Engineer: A glutamate, set in a loop just ahead of a helix, marks our site on the B5 domain of the phenylalanine--tRNA ligase beta subunit from Porphyromonas gingivalis.

The target sequence is: LKPHLISLSFEKVNSVIGRTIEPEMVRSILNSLEIRISKEEDGVMTLEVPRYRTDVTRDVDVIEEIMRIYGYNQVEL

The starting antibody Fv is: VH: QVQLQESGPGLVKPSQTLSLTCSFSGFSFTNVLISIGWIRQPSGKGLEWLAYIYPSDLKYYNPSLKSRLTISKDTSKNQVSLKITSVTAADTAVYFCARTFNGVTYYWGQGTLVTVSS VL: DIQMTQSTSSLSASVGDRVTITCRASQRVGDQLAWYQQKPGKAVKLLIYYADRLRSGVPSRFSGSGSGTDYTLTISSLQQEDFATYFCQQSYNSPLTFGQGTKLEIK

Structure prediction before any mutation:
């Protein structure tokens, strides 16, 4: 069974969130979502989304998940 | 209160491995947005970022030193450790533990001096 | 690597002075710029993050400004406790890099 593949640039993540997020933090968030990065090239990630996540089919769906984790976890600064 | 405390050997001979431990308290290392790592300062010189680690065990190293660095964590002991292999006099520095969010270090330890000398 | 340059390594000033410390990045870093204060025997303190945001608990006499490649830290009325070394740091690209520091000394 193959995971769903999505392309997502770090630049688009930053643009939609409205702040530069270092790539290392983006990778940490994706790891917590069980989304694997199979390739990174020229600031663009190829993401492997688990099949059971039928609600995550486009890059904007991944960004919404990133924003949710980012917002939820900022309370300890 | 967030607290970070470094411990290290004080003196290390050239070619040996330098081992450092950061013991932290006042927070749980479970927030995926937070990293813990190491910054060093040679005497009279600037600061140099070395490595940091996330709760997920994702690890990031300064490329100029990557071949000699190993960062690790022990969640049960609230510790993050750094090893630097094949040390030389250039590795003499004060070593700081750092808690970092989005590349900004909000909490620093007081630092521990490590001298590399015969 | 992005080089961060603090052109003044040492600066002498008196209590009450307005002090400006500058930092230049070798390429654009946007708002990914922080300022730290270092005193001997004490933990380093974060003063300013995202170029112009004051860390909670830092006195309002400290401020940051700049964008692109040119940044400044300003102390509007210098106090005795402000004599220290100040570092800028970029977080735009890995590796994270710091300026070499500006030591603020009593005149």
């Amino acid at each position: 069974l193959k995971p769903h593949l999505i392309s997502l640039s770090f630049e688009k993540v930053n643009s939609v969130i409205g702040r530069t997020i270092e790539p290392e933090m983006v990778r940490s968030i994706l790891n917590s979502l069980e989304i694997r990065i199979s390739k990174e090239e020229d600031g663009v990630m190829t993401l492997e989304v688990p099949r059971y996540r039928t609600d995550v089919t486009r890059d904007v769906d991944v960004i919404e998940e990133i924003m949710r984790i980012y917002g939820y976890n900022q309370v300890e600064l | 209160q967030v607290q970070l405390q470094e411990s290290g050997p004080g003196l290390v001979k050239p070619s040996q491995t330098l081992s450092l431990t950061c013991s932290f308290s006042g927070f749980s290392f479970t927030n995926v947005l937070i990293s813990i790592g190491w910054i060093r300062q040679p005497s009279g010189k600037g600061l140099e970022w070395l490595a940091y680690i996330y709760p997920s065990d994702l690890k990031y190293y300064n490329p100029s030193l990557k071949s000699r660095l190993t960062i690790s964590k022990d969640t049960s002991k609230n510790q993050v450790s750094l090893k630097i292999t094949s040390v030389t006099a250039a590795d003499t520095a004060v070593y700081f533990c750092a808690r970092t969010f989005n590349g900004v270090t909000y909490y620093w330890g007081q630092g521990t001096l490590v001298t590399v000398s015969s | 690597d992005i080089q961060m340059t603090q052109s003044t390594s040492s600066l002498s000033a008196s209590v009450g002075d307005r002090v400006t410390i500058t930092c230049r990045a070798s390429q654009r870093v946007g708002d990914q710029l922080a300022w730290y204060q270092q005193k001997p025997g004490k933990a380093v303190k974060l003063l300013i993050y995202y170029a112009d945001r004051l860390r909670s608990g830092v006195p309002s006499r400290f401020s940051g400004s700049g964008s692109g490649t040119d940044y400044t830290l300003t102390i509007s009325s210098l106090q005795q406790e402000d004599f220290a070394t100040y570092f800028c740091q970029q977080s735009y690209n890995s590796p994270l890099t710091f300026g070499q520091g500006t030591k603020l000394e009593i005149k």

Analyst: Every structure and binding effect we discuss is predicted by computation, with none measured in a laboratory. Numbering is sequential along each chain, without an antibody scheme. Your glutamate is target E22, which hydrogen-bonds to heavy-chain Y52 and the backbone of heavy-chain G103. The heavy chain also covers the adjoining helix, while the light chain meets target R19 and T20. Each mutant is compared with the parent, the best design so far.

Engineer: What do heavy-chain Y52R, Y54I and N102Y do?

Analyst: Predicted affinity decreases sharply. In the parent, heavy-chain Y52 bonds to target E22, heavy-chain Y54 lies against target E24 and S28, and heavy-chain N102 in CDR-H3 bonds to the target backbone at T20 and E22. The mutant cannot be placed reliably, so its contacts offer no explanation.

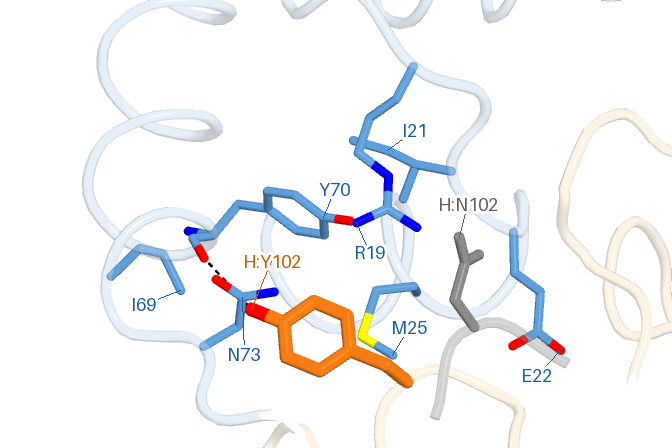
Heavy-chain N102Y, with the old side chain gray and the new one orange, near target residues including I21, E22 and M25 in blue. These views use one predicted model apiece and draw its polar contacts as dashes; some don't hold up in repeat predictions, and the text doesn't count them.

Engineer: How about heavy-chain N31L and Y60E with light-chain S94K?

Analyst: They are predicted to be strongly deleterious, and the binding geometry is uncertain. Leucine cannot make the side-chain hydrogen bond from heavy-chain N31 to the target N73 backbone. Glutamate replaces a ring resting on target E24, where it might be repelled.

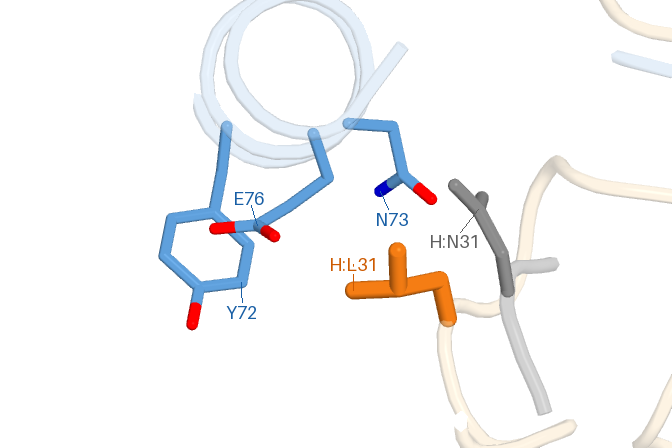
Heavy-chain N31L with target Y72, N73 and E76.

Engineer: And heavy-chain Y54L with light-chain Q32Y and S94R?

Analyst: Computed binding goes down steeply. The antibody docks differently: light-chain position 32 leaves target T20 for I69 and Y72, and heavy-chain position 54 leaves target E24 and S28. Light-chain R94 forms salt bridges with target D55 and E65, but these apparently cannot replace the original fit.

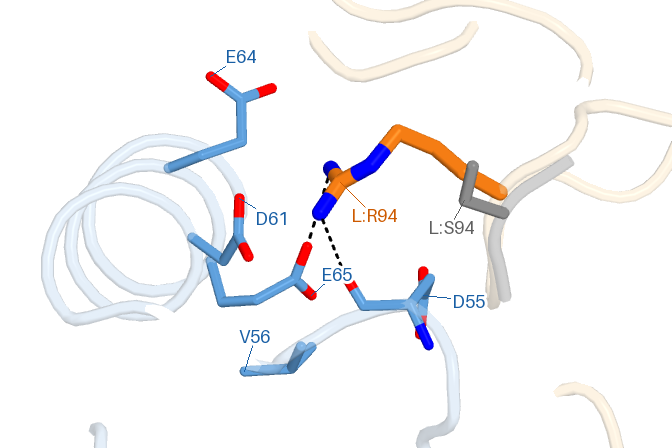
Light-chain S94R near target D55 and E65, with the old binder overlaid on the new pose.

Engineer: What about heavy-chain L33D with light-chain D31E and S94Y?

Analyst: Predicted affinity decreases greatly, and no dependable pose emerges. Heavy-chain L33 in CDR-H1 normally nestles among target M25, I29 and Y70, a hydrophobic patch that probably suits aspartate poorly. Light-chain D31's salt bridge to target R19 may also be disturbed.

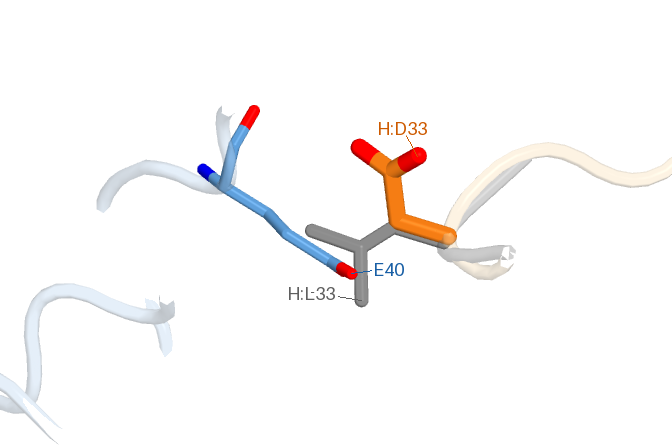
Heavy-chain L33D and target E40, with the old binder overlaid on the new pose.

Engineer: What does light-chain Y50D do alone, in CDR-L2?

Analyst: It is predicted to be deleterious. A ring lying against target R19 gives way to a salt bridge with it, while heavy-chain N31 and L33 lose contact with target N73. Opposite charge seems a poor trade for aromatic packing here, perhaps because water competes for both charged groups.

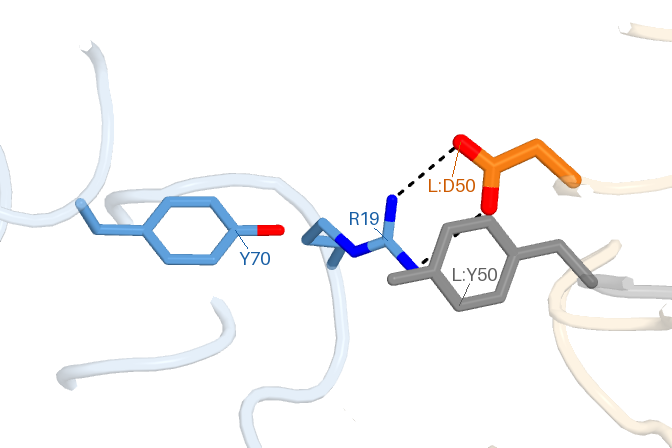
Light-chain Y50D with target R19 and Y70.

Engineer: Suppose we combine heavy-chain S35A and Y60F with light-chain S91G?

Analyst: Predicted affinity increases, and this mutant becomes the parent. Heavy-chain F60 in CDR-H2 keeps its contact with target E24 and adds R27. Light-chain G91 grazes target E22, while heavy-chain position 35 still has no steady target contact. Elsewhere, light-chain Q32 gains a hydrogen bond to target R19, and light-chain R53 no longer crowds that positive charge. Smaller side chains may let the loops settle, but no single change can take the credit.

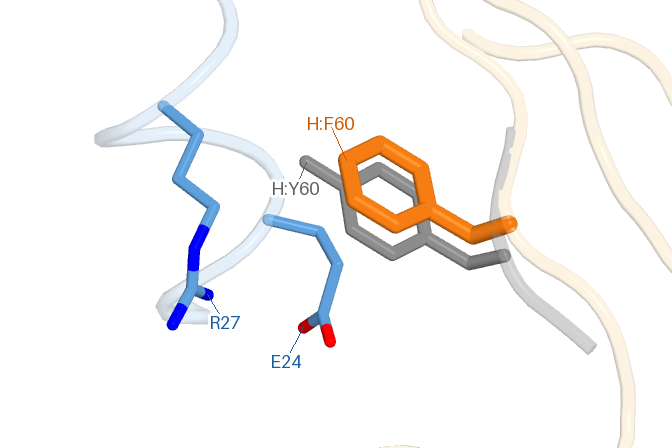
Heavy-chain Y60F with target E24 and R27.

Engineer: What happens with heavy-chain F60Y and light-chain Q32N?

Analyst: Computed binding goes down. The restored tyrosine loses target R27. The asparagine in CDR-L1 loses the bond to target R19 and only brushes T20, plausibly because it is shorter than glutamine. Either change could be responsible.

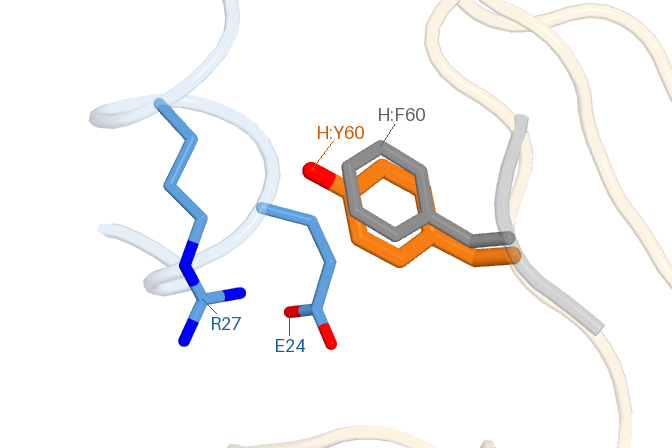
Heavy-chain F60Y with target E24 and R27.

Engineer: How do heavy-chain N102F and light-chain L96Y fare?

Analyst: The pair is predicted to be highly deleterious, with no trustworthy pose. Phenylalanine lacks the amide that grips the target backbone at T20 and E22. Light-chain L96 only skims target E22, and a tyrosine there might crowd it.

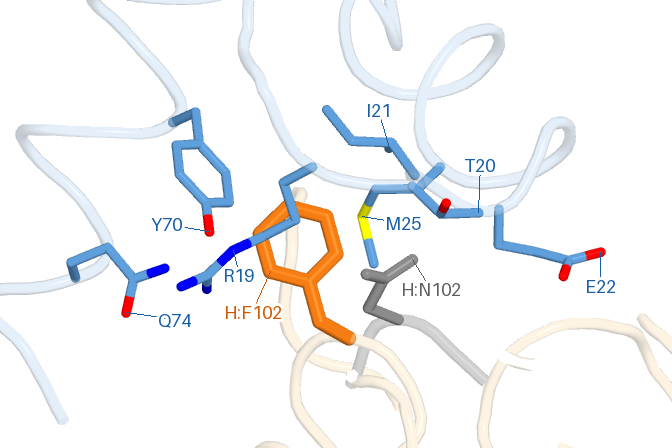
Heavy-chain N102F with target T20, I21, E22 and M25.

Engineer: And heavy-chain Y52K with L58Q, both in CDR-H2?

Analyst: Predicted affinity decreases sharply. Lysine trades tyrosine's hydrogen bond for salt bridges to target E22 and E24, and glutamine bonds to the target S28 backbone where leucine had packed. Those contacts look attractive and don't explain the result, though light-chain Q32 does lose its bond to target R19.

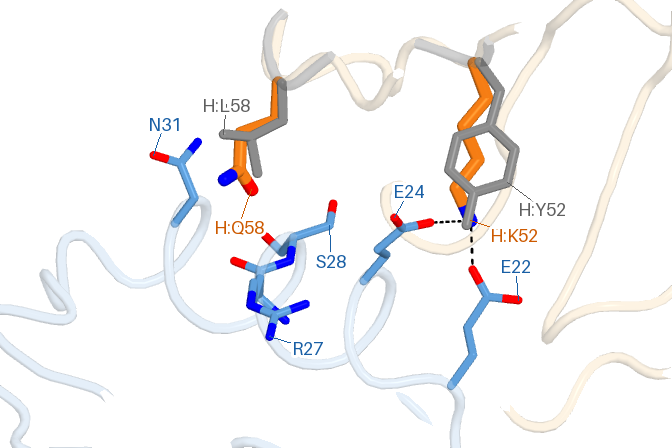
Heavy-chain L58Q and Y52K with target E22, E24, S28 and N31.

Engineer: What about heavy-chain G103N by itself?

Analyst: Computed binding goes down a long way. Glycine's backbone hydrogen bond to target E22 is replaced by one from the asparagine side chain. Heavy-chain F60 loses target R27, and light-chain Q32 loses its bond to target R19. The likely reading is that glycine lets the glutamate approach the CDR-H3 backbone, and added bulk shifts the interface.

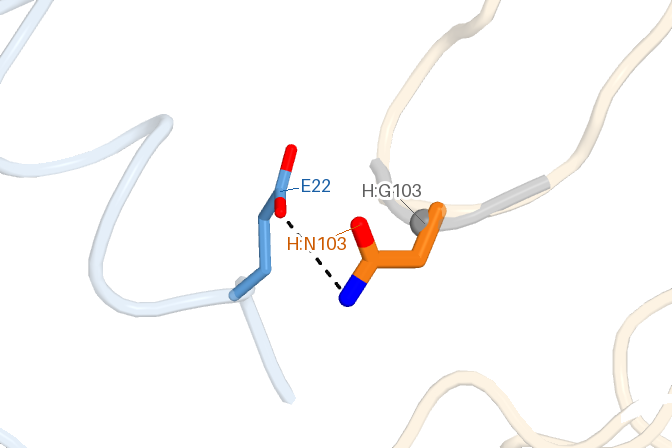
Heavy-chain G103N with target E22.

Engineer: What follows from heavy-chain L33F and Y52N plus light-chain Q32E?

Analyst: Together they are predicted to be severely deleterious. They alter residues that meet the target's M25 patch, E22 and R19, respectively. Phenylalanine might overfill leucine's space, but without a reliable structure the cause stays open.

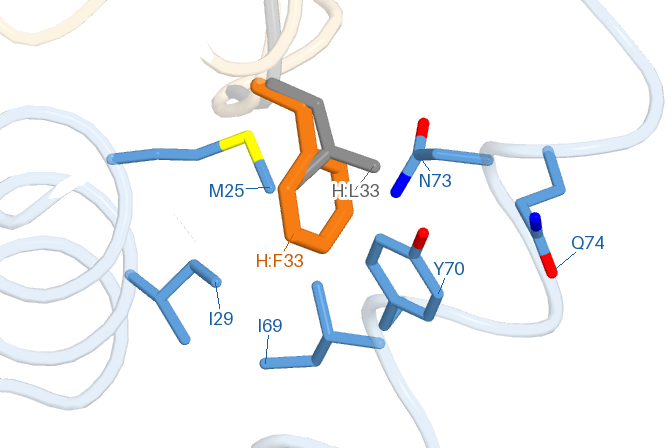
Heavy-chain L33F with target M25, I29, Y70 and N73.

Engineer: How about heavy-chain I36L and S56L?

Analyst: Computed binding goes up, and both changes carry forward. Serine in CDR-H2 only grazes target S28 and N31, whereas leucine rests against target S32, probably extending the packing along the helix. Heavy-chain position 36 has no steady target contact before or after, though it could influence the shape of CDR-H1.

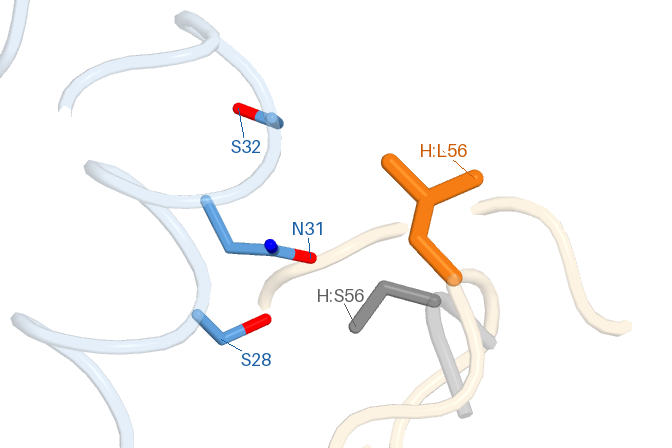
Heavy-chain S56L with target S28, N31 and S32.

Engineer: And heavy-chain V32I with L58W?

Analyst: Predicted affinity decreases greatly. Tryptophan adds a hydrogen bond to target E24 and contact with target N31. However, heavy-chain position 32 gives up its backbone bond to target S28 and meets target I69 instead, while heavy-chain Y52 loses its bond to target E22. The extra bulk seems to push the loops out of register.

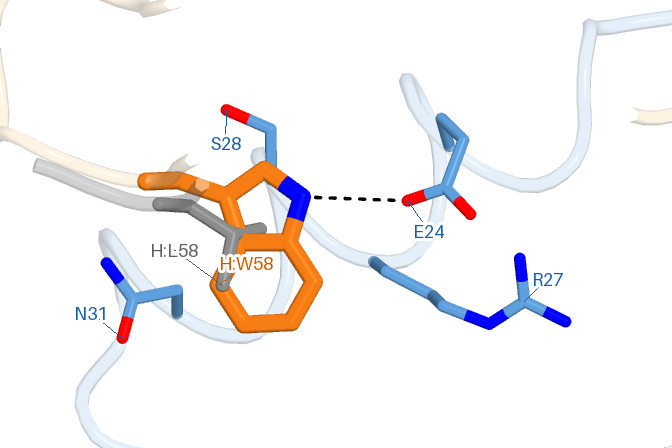
Heavy-chain L58W with target E24, R27, S28 and N31.

Engineer: What does heavy-chain Y106V do in CDR-H3?

Analyst: It is predicted to be beneficial and joins the parent. Both side chains merely brush target L77, so the effect looks indirect. Heavy-chain F101 gains contact with target V75 and light-chain Y49 with target L77, although heavy-chain Y107 loses a bond to that leucine's backbone. Valine may leave more room for this end of the target to settle.

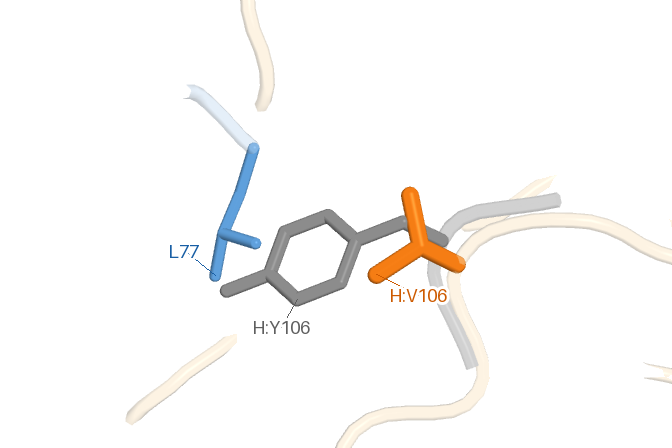
Heavy-chain Y106V with target L77.

Engineer: Suppose we make heavy-chain N31D and L56Q?

Analyst: Computed binding goes down. Aspartate lacks asparagine's hydrogen-bond donor, consistent with the lost bond to the target N73 backbone. Glutamine exchanges leucine's contact with target S32 for hydrogen bonds to target S28. Their separate contributions are unknown.

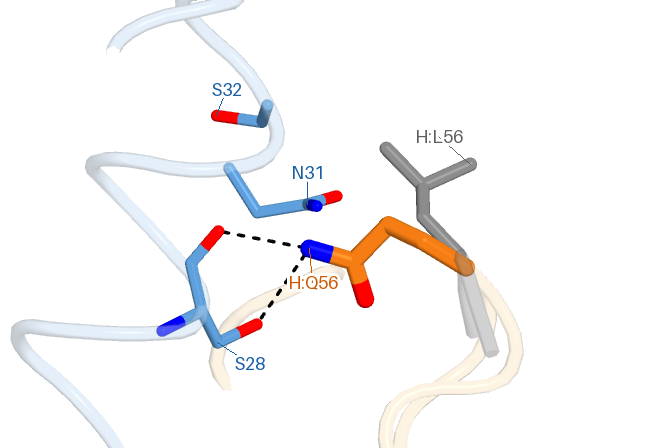
Heavy-chain L56Q with target S28, N31 and S32.

Engineer: What about heavy-chain Y54Q and N102W?

Analyst: This mutant is predicted to be strongly deleterious, and its placement is unresolved. It removes the ring against target E24 and S28 and the amide that holds the target loop. All three aromatic replacements of heavy-chain N102 fare badly, suggesting a need for a compact polar group, though each comes with other changes.

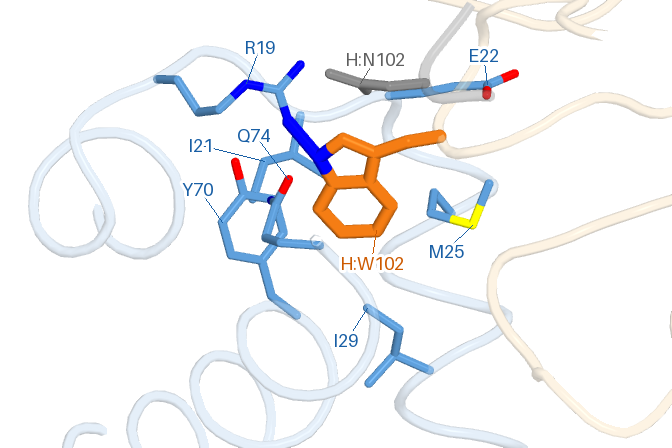
Heavy-chain N102W with target I21, E22 and M25.

Engineer: How do heavy-chain Y52N and light-chain S94N fare?

Analyst: They are predicted to be neutral, so the parent stays. The heavy-chain hydrogen bond moves from target E22 to E24, and light-chain N94 keeps serine's bond to target E24 while adding packing. Tyrosine therefore seems dispensable at heavy-chain position 52, at least in this pairing.

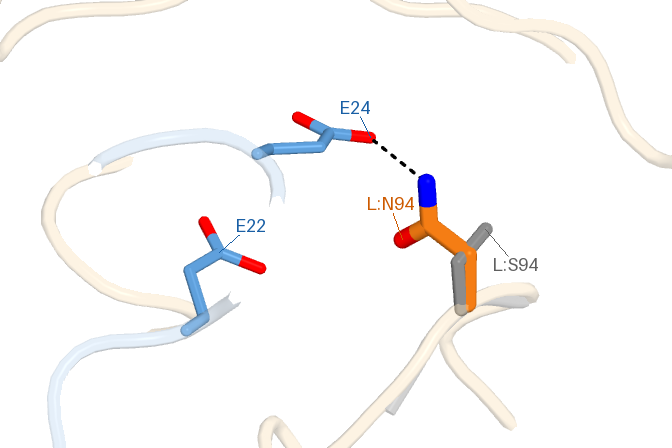
Light-chain S94N with target E22 and E24.

Engineer: And heavy-chain N31S and F101V with light-chain R55F?

Analyst: Predicted affinity decreases steeply. Serine loses the bond to target N73. Valine keeps target V75 and L77 but no longer reaches M25. In CDR-L2, phenylalanine leans on target L77 where arginine had bonded to its backbone. Any of these losses could contribute.

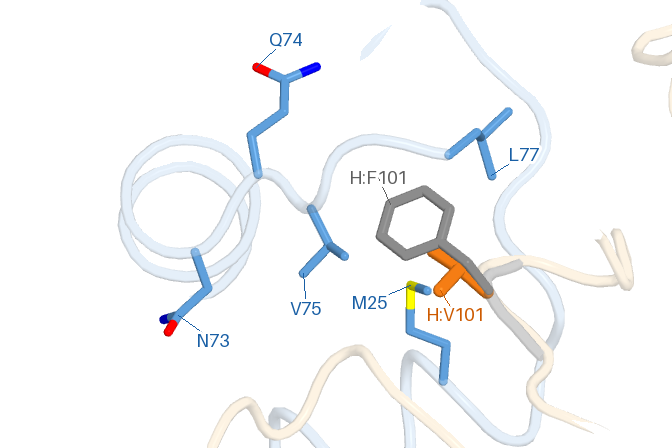
Heavy-chain F101V with target M25, V75 and L77.

Engineer: Which design ranks highest overall?

Analyst: The one carrying heavy-chain S35A, I36L, S56L, Y60F and Y106V with light-chain S91G. Its predicted affinity is far above that of the start, and its interface is modelled with confidence.

Its sequence is: VH: QVQLQESGPGLVKPSQTLSLTCSFSGFSFTNVLIALGWIRQPSGKGLEWLAYIYPLDLKFYNPSLKSRLTISKDTSKNQVSLKITSVTAADTAVYFCARTFNGVTVYWGQGTLVTVSS VL: DIQMTQSTSSLSASVGDRVTITCRASQRVGDQLAWYQQKPGKAVKLLIYYADRLRSGVPSRFSGSGSGTDYTLTISSLQQEDFATYFCQQGYNSPLTFGQGTKLEIK

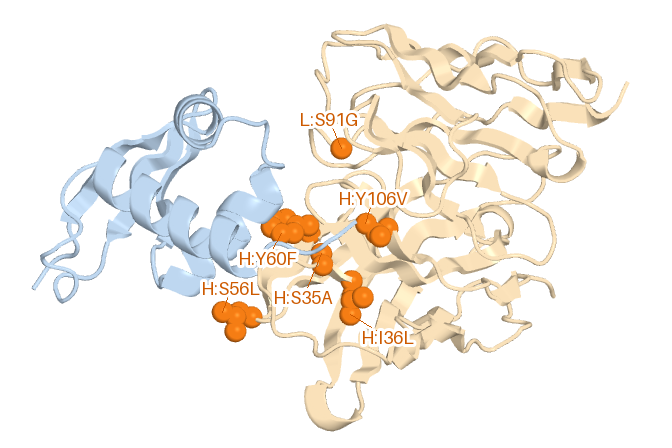
The whole final complex, with the target pale blue, the binder pale orange and side chains that differ from the start as orange spheres.

Engineer: What does this target want from a binder?

Analyst: At the target loop around E22, the predictions favor hydrogen bonds from compact residues, heavy-chain N102 and G103, with the glycine supported by a single change. The target's hydrophobic surface around M25, I29, V75 and L77 suits heavy-chain L33 and F101, flanked by the amide of heavy-chain N31 bonding to the target N73 backbone.

Along the target helix, they favor aromatic and aliphatic packing from heavy-chain Y54, L56, L58 and F60, with an uncharged hydrogen-bonding residue at heavy-chain position 52. Target R19 is best met by a mix of light-chain groups: the acid of D31, the amide of Q32 and the ring of Y50. At the edge, heavy-chain position 106 does better with valine than tyrosine.

The predictions favor avoiding bulk at heavy-chain positions 102 and 103, charge in the hydrophobic patch, and swapping packed rings for salt bridges. Many of these preferences come from combined changes, so they are less certain for any one position.